# Tuning a minibinder against a bacterial GTP-binding protein

The target is a GTP-binding protein from Pseudomonadota, possibly a single domain of it: MTTVFIAGSIKIKNLDVRVKERIDTIVTSNFDVLVGDADGADTSIQTYLQERSAKRAVVYCSGSFPRNNVGRWPVHTVDTEATPGTRAFFTAKDLEMAKKADFGLMIWDTQSTGTLSNVIELLRQKKKSVVYVNKVKAFKNVGDVKQLEELVGLMSEPALKKADAKIRLFEKIDRLKHQQGDMFAV

The starting design is a 64-residue minibinder: QNILDMSIEELLEKFGLDDDYMSEEEAKRFFEIMKEYYKKYGKQGYSYTEIFKLVFNDLAKEKQ

Predicted complex (target, then binder):
């Protein structure tokens, strides 16, 4: 059974028709869907899944209760050793979804570090993401570090600085490059 | 420093809460409530971390 991690930027409140069509295919293909509990894209994804009568969804949350569970789907609460209130605490659910999923579908505003972090984590696990970039109204595939760099190239300078400060973006990209290049180290 | 003395911006930086996980409006409400809980539960020996988790779960529970 194929499992997909669907997430997106907290500032995205409406899903583009192209994203809805992709979700339609996921539902009709009977994939298992993992979705977060946040406002913004997570809630919009949940709402659309409910409109499509999706049965195979699980809402992940880092606390004892999901912030949003529009379709009353099963809830997976994530136990974490991360200190409550830290970024690590909030990302614990995202890491678990990335671990469980076969691939990701991300809805991105070129600003969100959290959405970008999901793409990077999936890639670190040698998993692919499909990223809908709102401002260019197009899907971008990310299955290697070159494609990740192309995606990151859409970001403004302030967004890059924010991401690097929050998640060490450039260090993570360098690590992925070495991982992909290690076949020549022998 | 005591969270009662911190601005909302300072609290966002301390906890790493940003527009990735909470909207600005959601975060403001959260930290206002956290300050009220700290006045009550801090006197009872609850750690600041425990109070954060209590507020987070209570707010999520209200939406059920």
């Amino acid at each position: 059974m194929t499992t997909v991690f669907i997430a997106g930027s907290i500032k995205i409140k409406n899903l583009d028709v192209r994203v809805k069509e992709r979700i339609d295919t996921i539902v009709t293909s009977n994939f298992d869907v993992l979705v977060g509990d946040a406002d913004g894209a997570d809630t919009s994804i949940q709402t659309y899944l409910q409109e499509r009568s999706a049965k195979r969804a699980v809402v992940y949350c880092s606390g004892s209760f999901p912030r949003n569970n529009v379709g009353r789907w099963p809830v997976h609460t994530v136990d974490t050793e991360a200190t409550p209130g830290t970024r690590a605490f909030f990302t614990a659910k995202d890491l678990e979804m990335a671990k469980k999923a076969d691939f990701g579908l991300m809805i991105w505003d070129t600003q969100s570090t959290g959405t970008l972090s999901n793409v990077i984590e999936l890639l670190r696990q040698k998993k692919k993401s499909v990223v809908y970039v709102n401002k260019v109204k197009a899907f971008k595939n990310v299955g290697d570090v070159k494609q990740l760099e192309e995606l990151v190239g859409l970001m403004s300078e302030p967004a890059l600085k924010k991401a690097d400060a929050k998640i060490r973006l450039f260090e993570k990209i360098d690590r992925l490059k070495h991982q992909q290049g290690d076949m020549f180290a022998v | 420093q005591n969270i009662l003395d911190m601005s909302i911006e300072e609290l966002l930086e301390k906890f790493g809460l940003d527009d990735d996980y909470m909207s600005e409006e959601e975060a403001k409400r959260f930290f206002e409530i956290m300050k009220e809980y700290y006045k009550k539960y801090g006197k009872q020996g609850y750690s600041y971390t425990e109070i954060f988790k209590l507020v987070f779960n209570d707010l999520a529970k209200e939406k059920q």

All structures and binding effects here are model predictions, and experiments might show something different.

The site has polar and oily parts. The binder's acidic loop, Asp18 to Asp20, faces the target's Lys11, Arg87, Lys162 and Lys166, while the binder's Tyr21 lies against target Phe90. The binder's third helix runs along the target's Gly63 to Asn68 loop and reaches its Pro84, Phe89 and Phe90. Each trial mutates the best design so far, called the incumbent.

## Trial 1: Asn2 to Ser

Per the model, Asn2 to Ser probably does not alter affinity, so the incumbent stays. Neither side chain makes a lasting target contact from this spot near the binder's N-terminus.

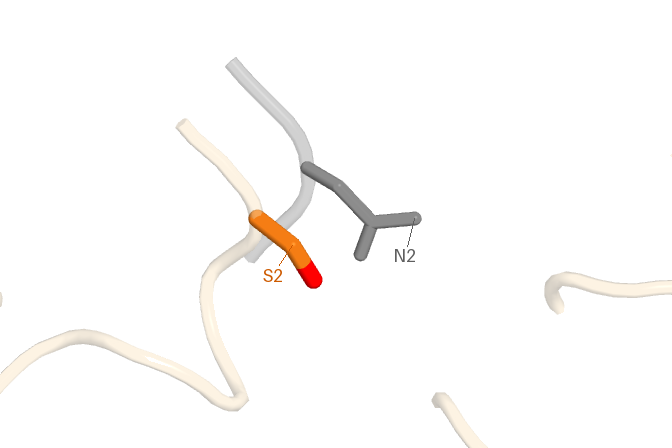
Asn2 to Ser, with the old side chain gray and the new one orange; target residues, blue in close-ups, are too distant to appear here. Dashes in these pictures mark polar contacts in a single prediction; the text follows the consensus of the predictions, so the two can differ.

## Trial 2: Ser23 to Trp and Asn57 to Lys

With Ser23 to Trp and Asn57 to Lys, the predicted grip is looser, and both are dropped. In the incumbent, loop residue Ser23 grazes target Ile10, and Asn57 in the third helix hydrogen-bonds to the backbone of target Ser64. The variant cannot be placed reliably, so either added bulk or a lost hydrogen bond could be responsible.

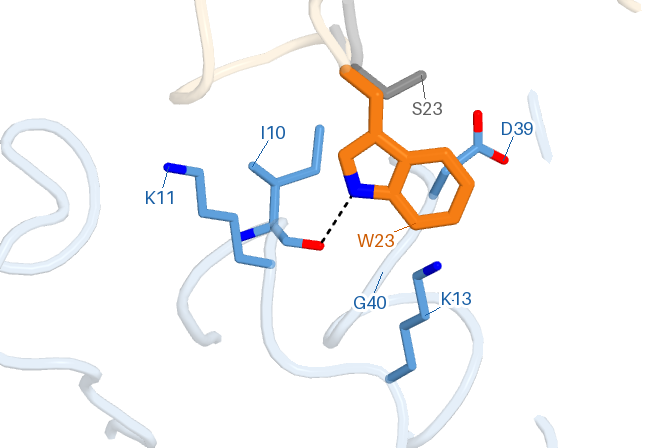
Ser23 to Trp beside target Ile10, Lys11 and Asp39.

## Trial 3: Ala60 to Ser

If Ala60 to Ser is made, binding is expected to be comparable. Both side chains rest against target Phe65 and Arg67, suggesting that this third-helix position has room for a small hydroxyl but gains nothing from it. Alanine stays.

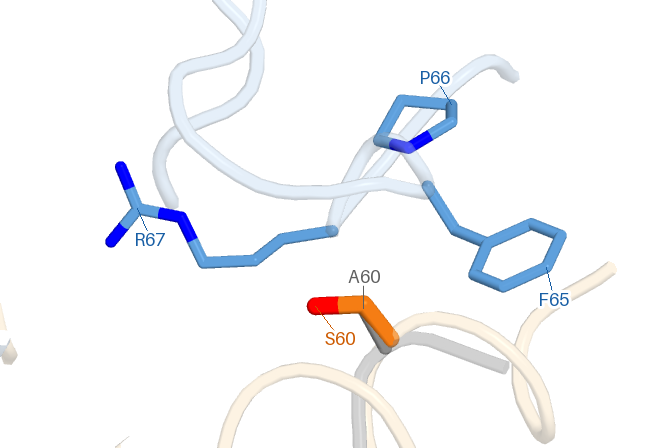
Ala60 to Ser with target Phe65, Pro66 and Arg67.

## Trial 4: Phe56 to Ile

With Phe56 to Ile, binding is expected to decrease, and the incumbent stands. From the third helix, the phenylalanine ring nestles among target Gly63, Arg67, Phe89 and Phe90. The variant yields no dependable complex, but a shorter, branched side chain plausibly fails to fill that space.

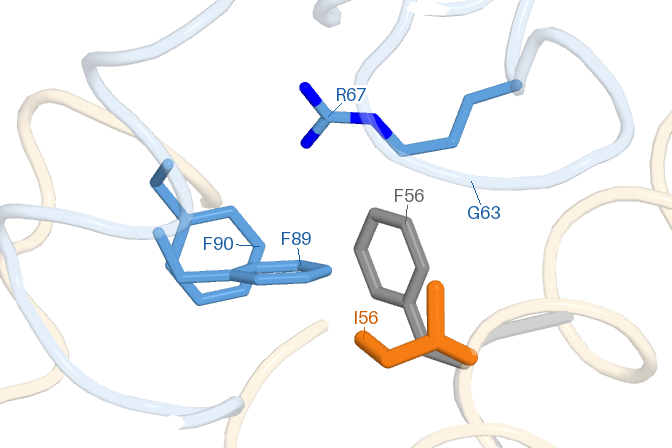
Phe56 to Ile among target Gly63, Arg67, Phe89 and Phe90.

## Trial 5: Leu17 to His

The Leu17 to His variant is predicted to bind about as well as the incumbent and is not kept. The loop leucine leans on target Phe90, whereas histidine only brushes target Gly85. Binder Asp19 also loses its salt bridge to target Lys162, while binder Asn57 gains contact with target Phe65. These shifts may be minor or may cancel.

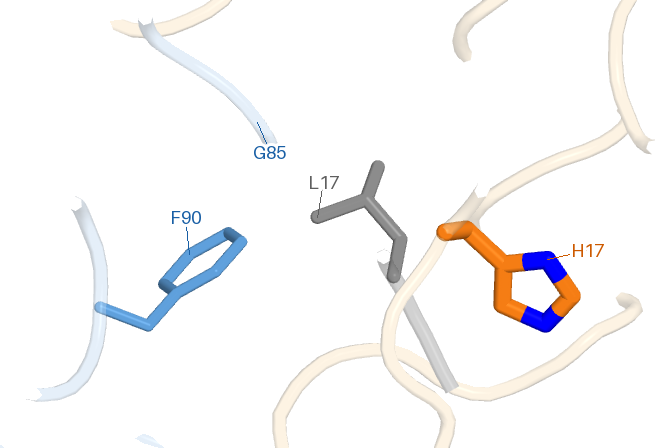
Leu17 to His near target Gly85 and Phe90.

## Trial 6: Asp20 to Phe and Glu26 to Val

Per the model, Asp20 to Phe with Glu26 to Val probably lowers affinity, so neither is kept. Binder Asp20 forms salt bridges with target Arg87 and Lys166, and hydrogen-bonds to target Ser112 and the backbone of Thr113 and Gly114. Phenylalanine can do none of this, which makes it the likelier culprit, since valine removes a second-helix charge near the like-charged target Asp39. With paired mutations and no trustworthy structure, that remains an inference.

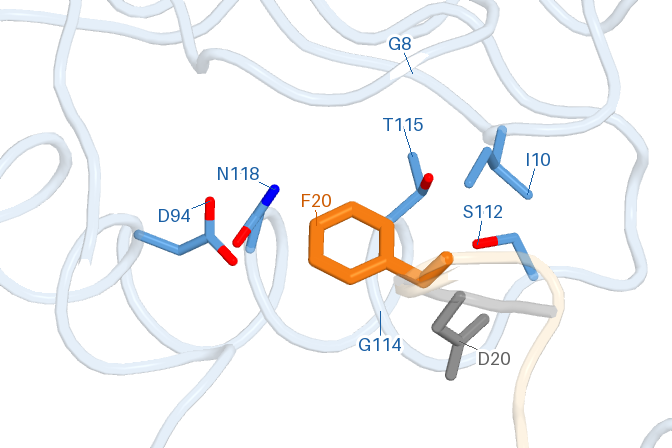
Asp20 to Phe with target Ile10, Asp94, Ser112 and Gly114.

## Trial 7: Asp19 to Pro and Ala60 to Gln

With Asp19 to Pro and Ala60 to Gln, the modelled grip is looser, and the pair is discarded. Proline gives up the charge that pairs with target Lys11 and Lys162 and constrains the loop. Glutamine adds length where alanine meets target Phe65 and Arg67. Either could hurt, and the variant's placement is too uncertain to say which.

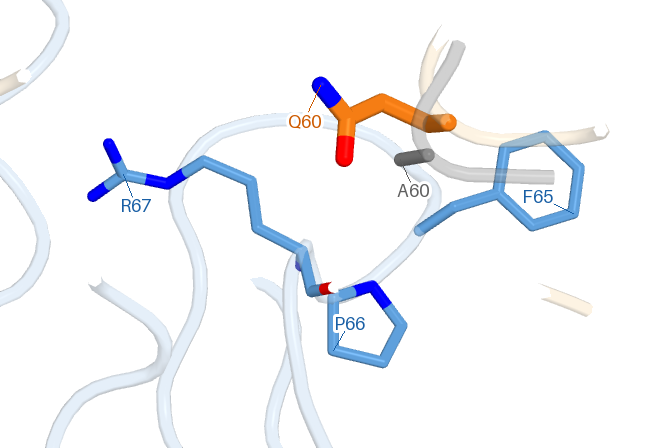
Ala60 to Gln beside target Phe65, Pro66 and Arg67.

## Trial 8: Ile33 to Val and Phe56 to Trp

If Ile33 to Val and Phe56 to Trp are made, binding is predicted to be better, and this variant becomes the incumbent. Position 33, in the second helix, has no persistent target contact before or after. Tryptophan keeps the packing against target Arg67, Phe89 and Phe90, and its ring NH adds a hydrogen bond to the backbone of target Ser62. It is the more plausible contributor, though the pair is never separated.

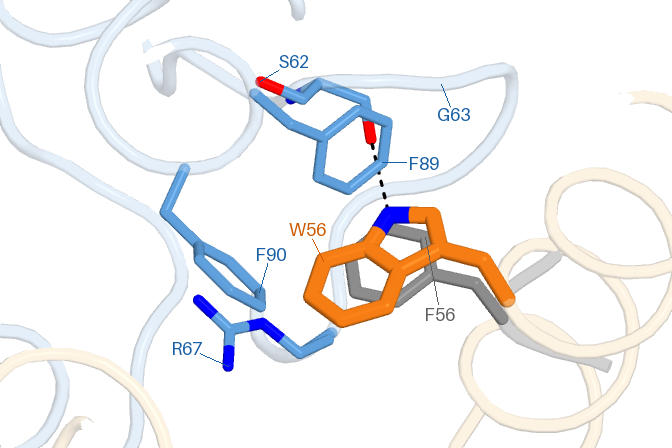
Phe56 to Trp among target Ser62, Arg67, Phe89 and Phe90.

## Trial 9: Met22 to Val and Lys63 to Arg

With Met22 to Val and Lys63 to Arg, binding is expected to increase greatly, and both are carried forward. In the binder's loop, methionine only skims target Ile10, Arg67 and Phe90, whereas valine settles against Phe90.

At the end of the third helix, arginine retains lysine's salt bridge to target Asp39. It also lies against target Arg67 and hydrogen-bonds to that residue's backbone and to target Asn68, as suits a broad head group rich in donors. Binder Tyr21 gains a hydrogen bond to target Asp94 too. The credit cannot be divided between the mutations.

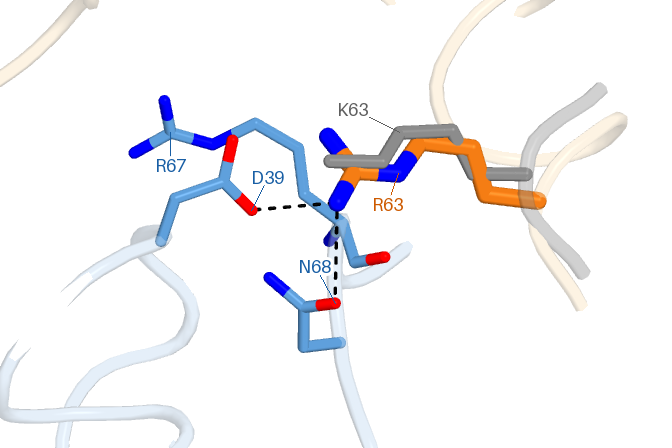
Lys63 to Arg with target Asp39, Arg67 and Asn68.

## Trial 10: Asn57 to His

The Asn57 to His variant is computed to be a weaker binder, so asparagine stays. Histidine touches target Phe65 but gives up the packing and backbone hydrogen bond at target Ser64. Elsewhere, the binder's loop gains contacts around target Gly85 while its third helix loses some there. The ring may be a poor fit that shifts how the binder sits.

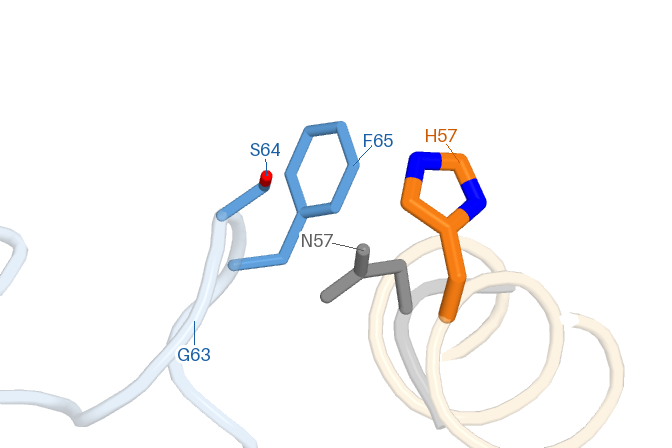
Asn57 to His near target Gly63, Ser64 and Phe65.

## Trial 11: Asp20 to Glu

Per the model, Asp20 to Glu probably lowers affinity, and it is not adopted. Glutamate still hydrogen-bonds to the backbone of target Thr113 and Gly114, and it reaches target Ser112 and Lys162. However, it loses the salt bridges to target Arg87 and Lys166. Since the charge is unchanged, aspartate's shorter reach appears to matter.

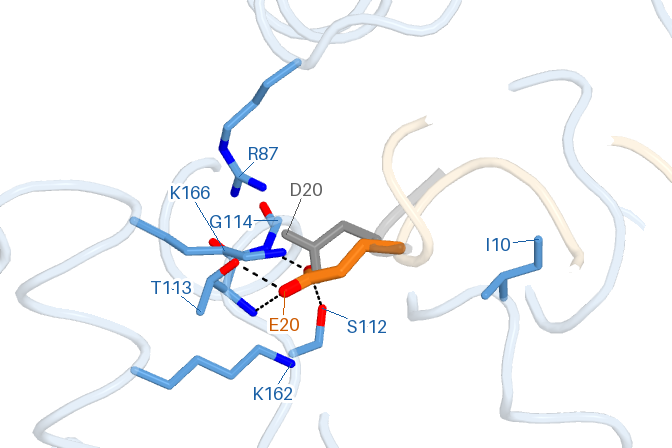
Asp20 to Glu among target Arg87, Ser112, Thr113, Gly114, Lys162 and Lys166.

## Trial 12: Ala60 to Tyr

The Ala60 to Tyr variant's predicted grip is looser, leaving the incumbent in place. Tyrosine keeps contact with target Arg67 but not Phe65. Binder Trp56 and Asn57 also lose their hydrogen bonds to the backbone of target Ser62 and Ser64, as though the large ring props the helix away from that loop.

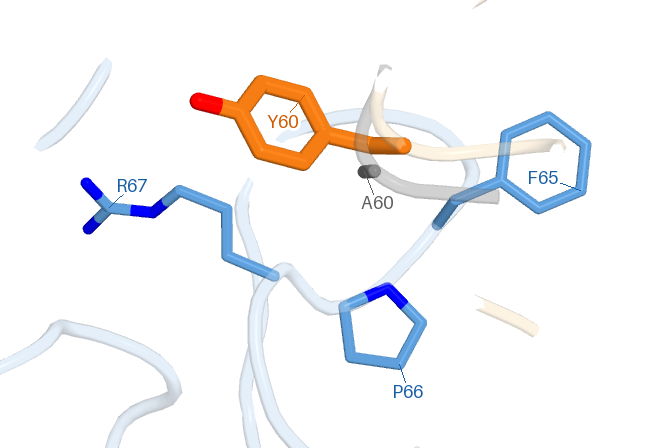
Ala60 to Tyr beside target Phe65, Pro66 and Arg67.

## Trial 13: Tyr21 to Glu

If Tyr21 to Glu is made, binding is expected to be poorer, so tyrosine remains. Its ring lies on target Phe90 and Thr91, and it hydrogen-bonds to target Asp94. Glutamate still touches Phe90 and gains salt bridges to target Arg67 and Lys93, but it puts a negative charge beside Asp94. That repulsion and the missing ring probably outweigh the new charge pairs.

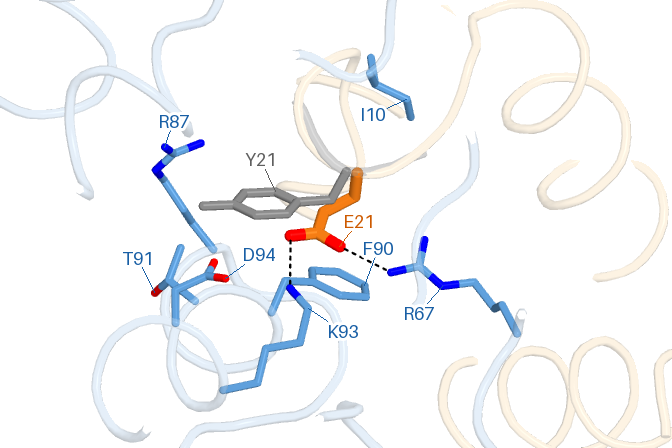
Tyr21 to Glu among target Arg67, Phe90, Thr91, Lys93 and Asp94.

## Trial 14: Leu17 to Val and Gln64 to Asn

With Leu17 to Val and Gln64 to Asn, binding is expected to decrease, and neither is retained. Position 17 just grazes target Gly85 either way. At the binder's C-terminus, asparagine keeps the hydrogen bond to the backbone of target Pro66 and adds packing there. Farther off, the acidic loop gains contacts, while binder Tyr21, Thr49 and Phe52 lose some. The contacts offer no clear explanation.

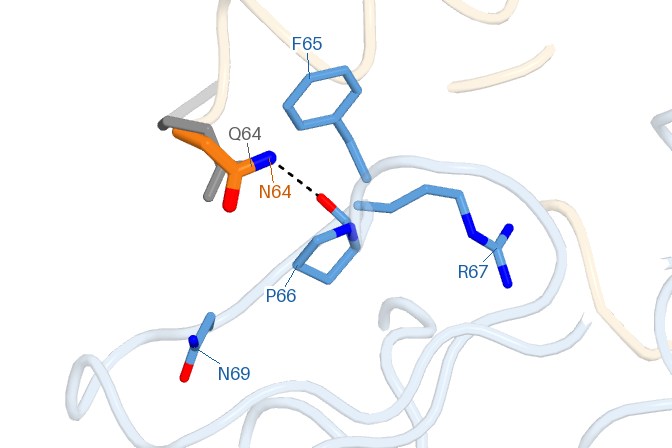
Gln64 to Asn near target Phe65, Pro66, Arg67 and Asn69.

## Trial 15: Glu26 to Tyr

The Glu26 to Tyr variant is predicted to be a stronger binder and becomes the incumbent. Glutamate forms a salt bridge with target Arg67 but sits near the negative target Asp39. Tyrosine rests against Arg67 without that charge, and binder Ser23 now hydrogen-bonds to Asp39. Relief of repulsion plausibly contributes. The gain comes despite some lost contacts, including binder Tyr21's hydrogen bond to target Asp94.

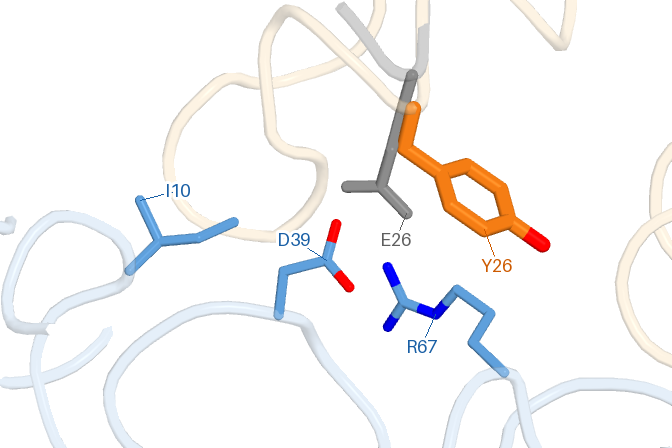
Glu26 to Tyr with target Ile10, Asp39 and Arg67.

## Trial 16: Ala60 to Thr

Per the model, Ala60 to Thr probably lowers affinity sharply, so alanine stays. Threonine still meets target Phe65 and Arg67, but binder Asn57 loses its packing on target Ser64, and binder Arg63 its hydrogen bond to the Arg67 backbone. Binder Asp18 also leaves target Phe90. Unlike serine, threonine branches next to the backbone, which may crowd the site or strain the helix. The contacts alone do not explain so large a drop.

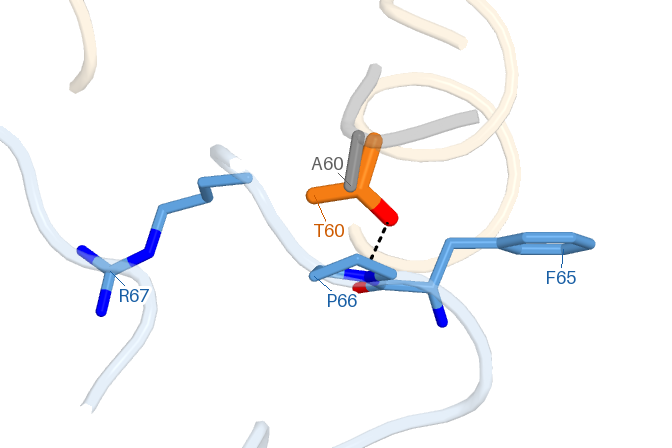
Ala60 to Thr beside target Phe65, Pro66 and Arg67.

## Trial 17: Asn57 to Asp

The Asn57 to Asp variant's modelled grip is about the same, and the incumbent stands. Aspartate, nearly identical in shape, preserves the packing and backbone hydrogen bond at target Ser64 and also bonds to its side chain. Binder Trp56 loses its hydrogen bond to target Ser62, which may offset that gain.

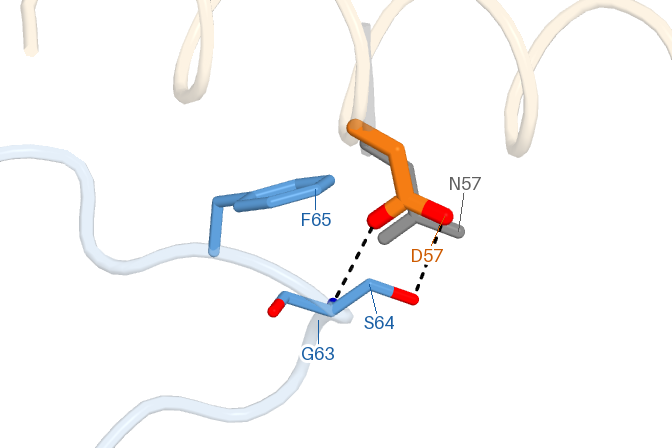
Asn57 to Asp near target Gly63, Ser64 and Phe65.

## The final design

The best design comes from trial 15 and is predicted to bind far better than the start. It carries Met22 to Val, Glu26 to Tyr, Ile33 to Val, Phe56 to Trp and Lys63 to Arg.

Its sequence is: QNILDMSIEELLEKFGLDDDYVSEEYAKRFFEVMKEYYKKYGKQGYSYTEIFKLVWNDLAKERQ

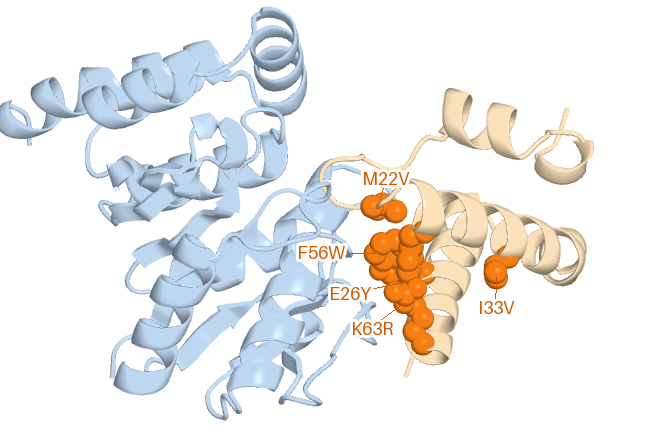
The final complex, with the target pale blue, the binder pale orange and side chains that differ from the start as orange spheres.

## What this target wants from a binder

In the binder's loop, the predictions favor aspartate at 20, linking target Arg87 and Lys166 with the backbone of Thr113 and Gly114, and tyrosine at 21 against target Phe90. Glutamate fares worse at both. At 26, they prefer a neutral aromatic on target Arg67 to an acid near target Asp39.

Along the third helix, they favor an aromatic at 56 against target Phe89 and Phe90, asparagine or aspartate at 57 for target Ser64, and alanine or serine at 60. Tryptophan at 56, arginine at 63 and valine at loop position 22 all belong to improved designs, though each arrives with a partner mutation.

The predictions argue against a bulky or branched side chain at 60, isoleucine at 56, histidine at 57, and negative charge beside the target's Asp39 or Asp94, even when that charge makes a salt bridge of its own.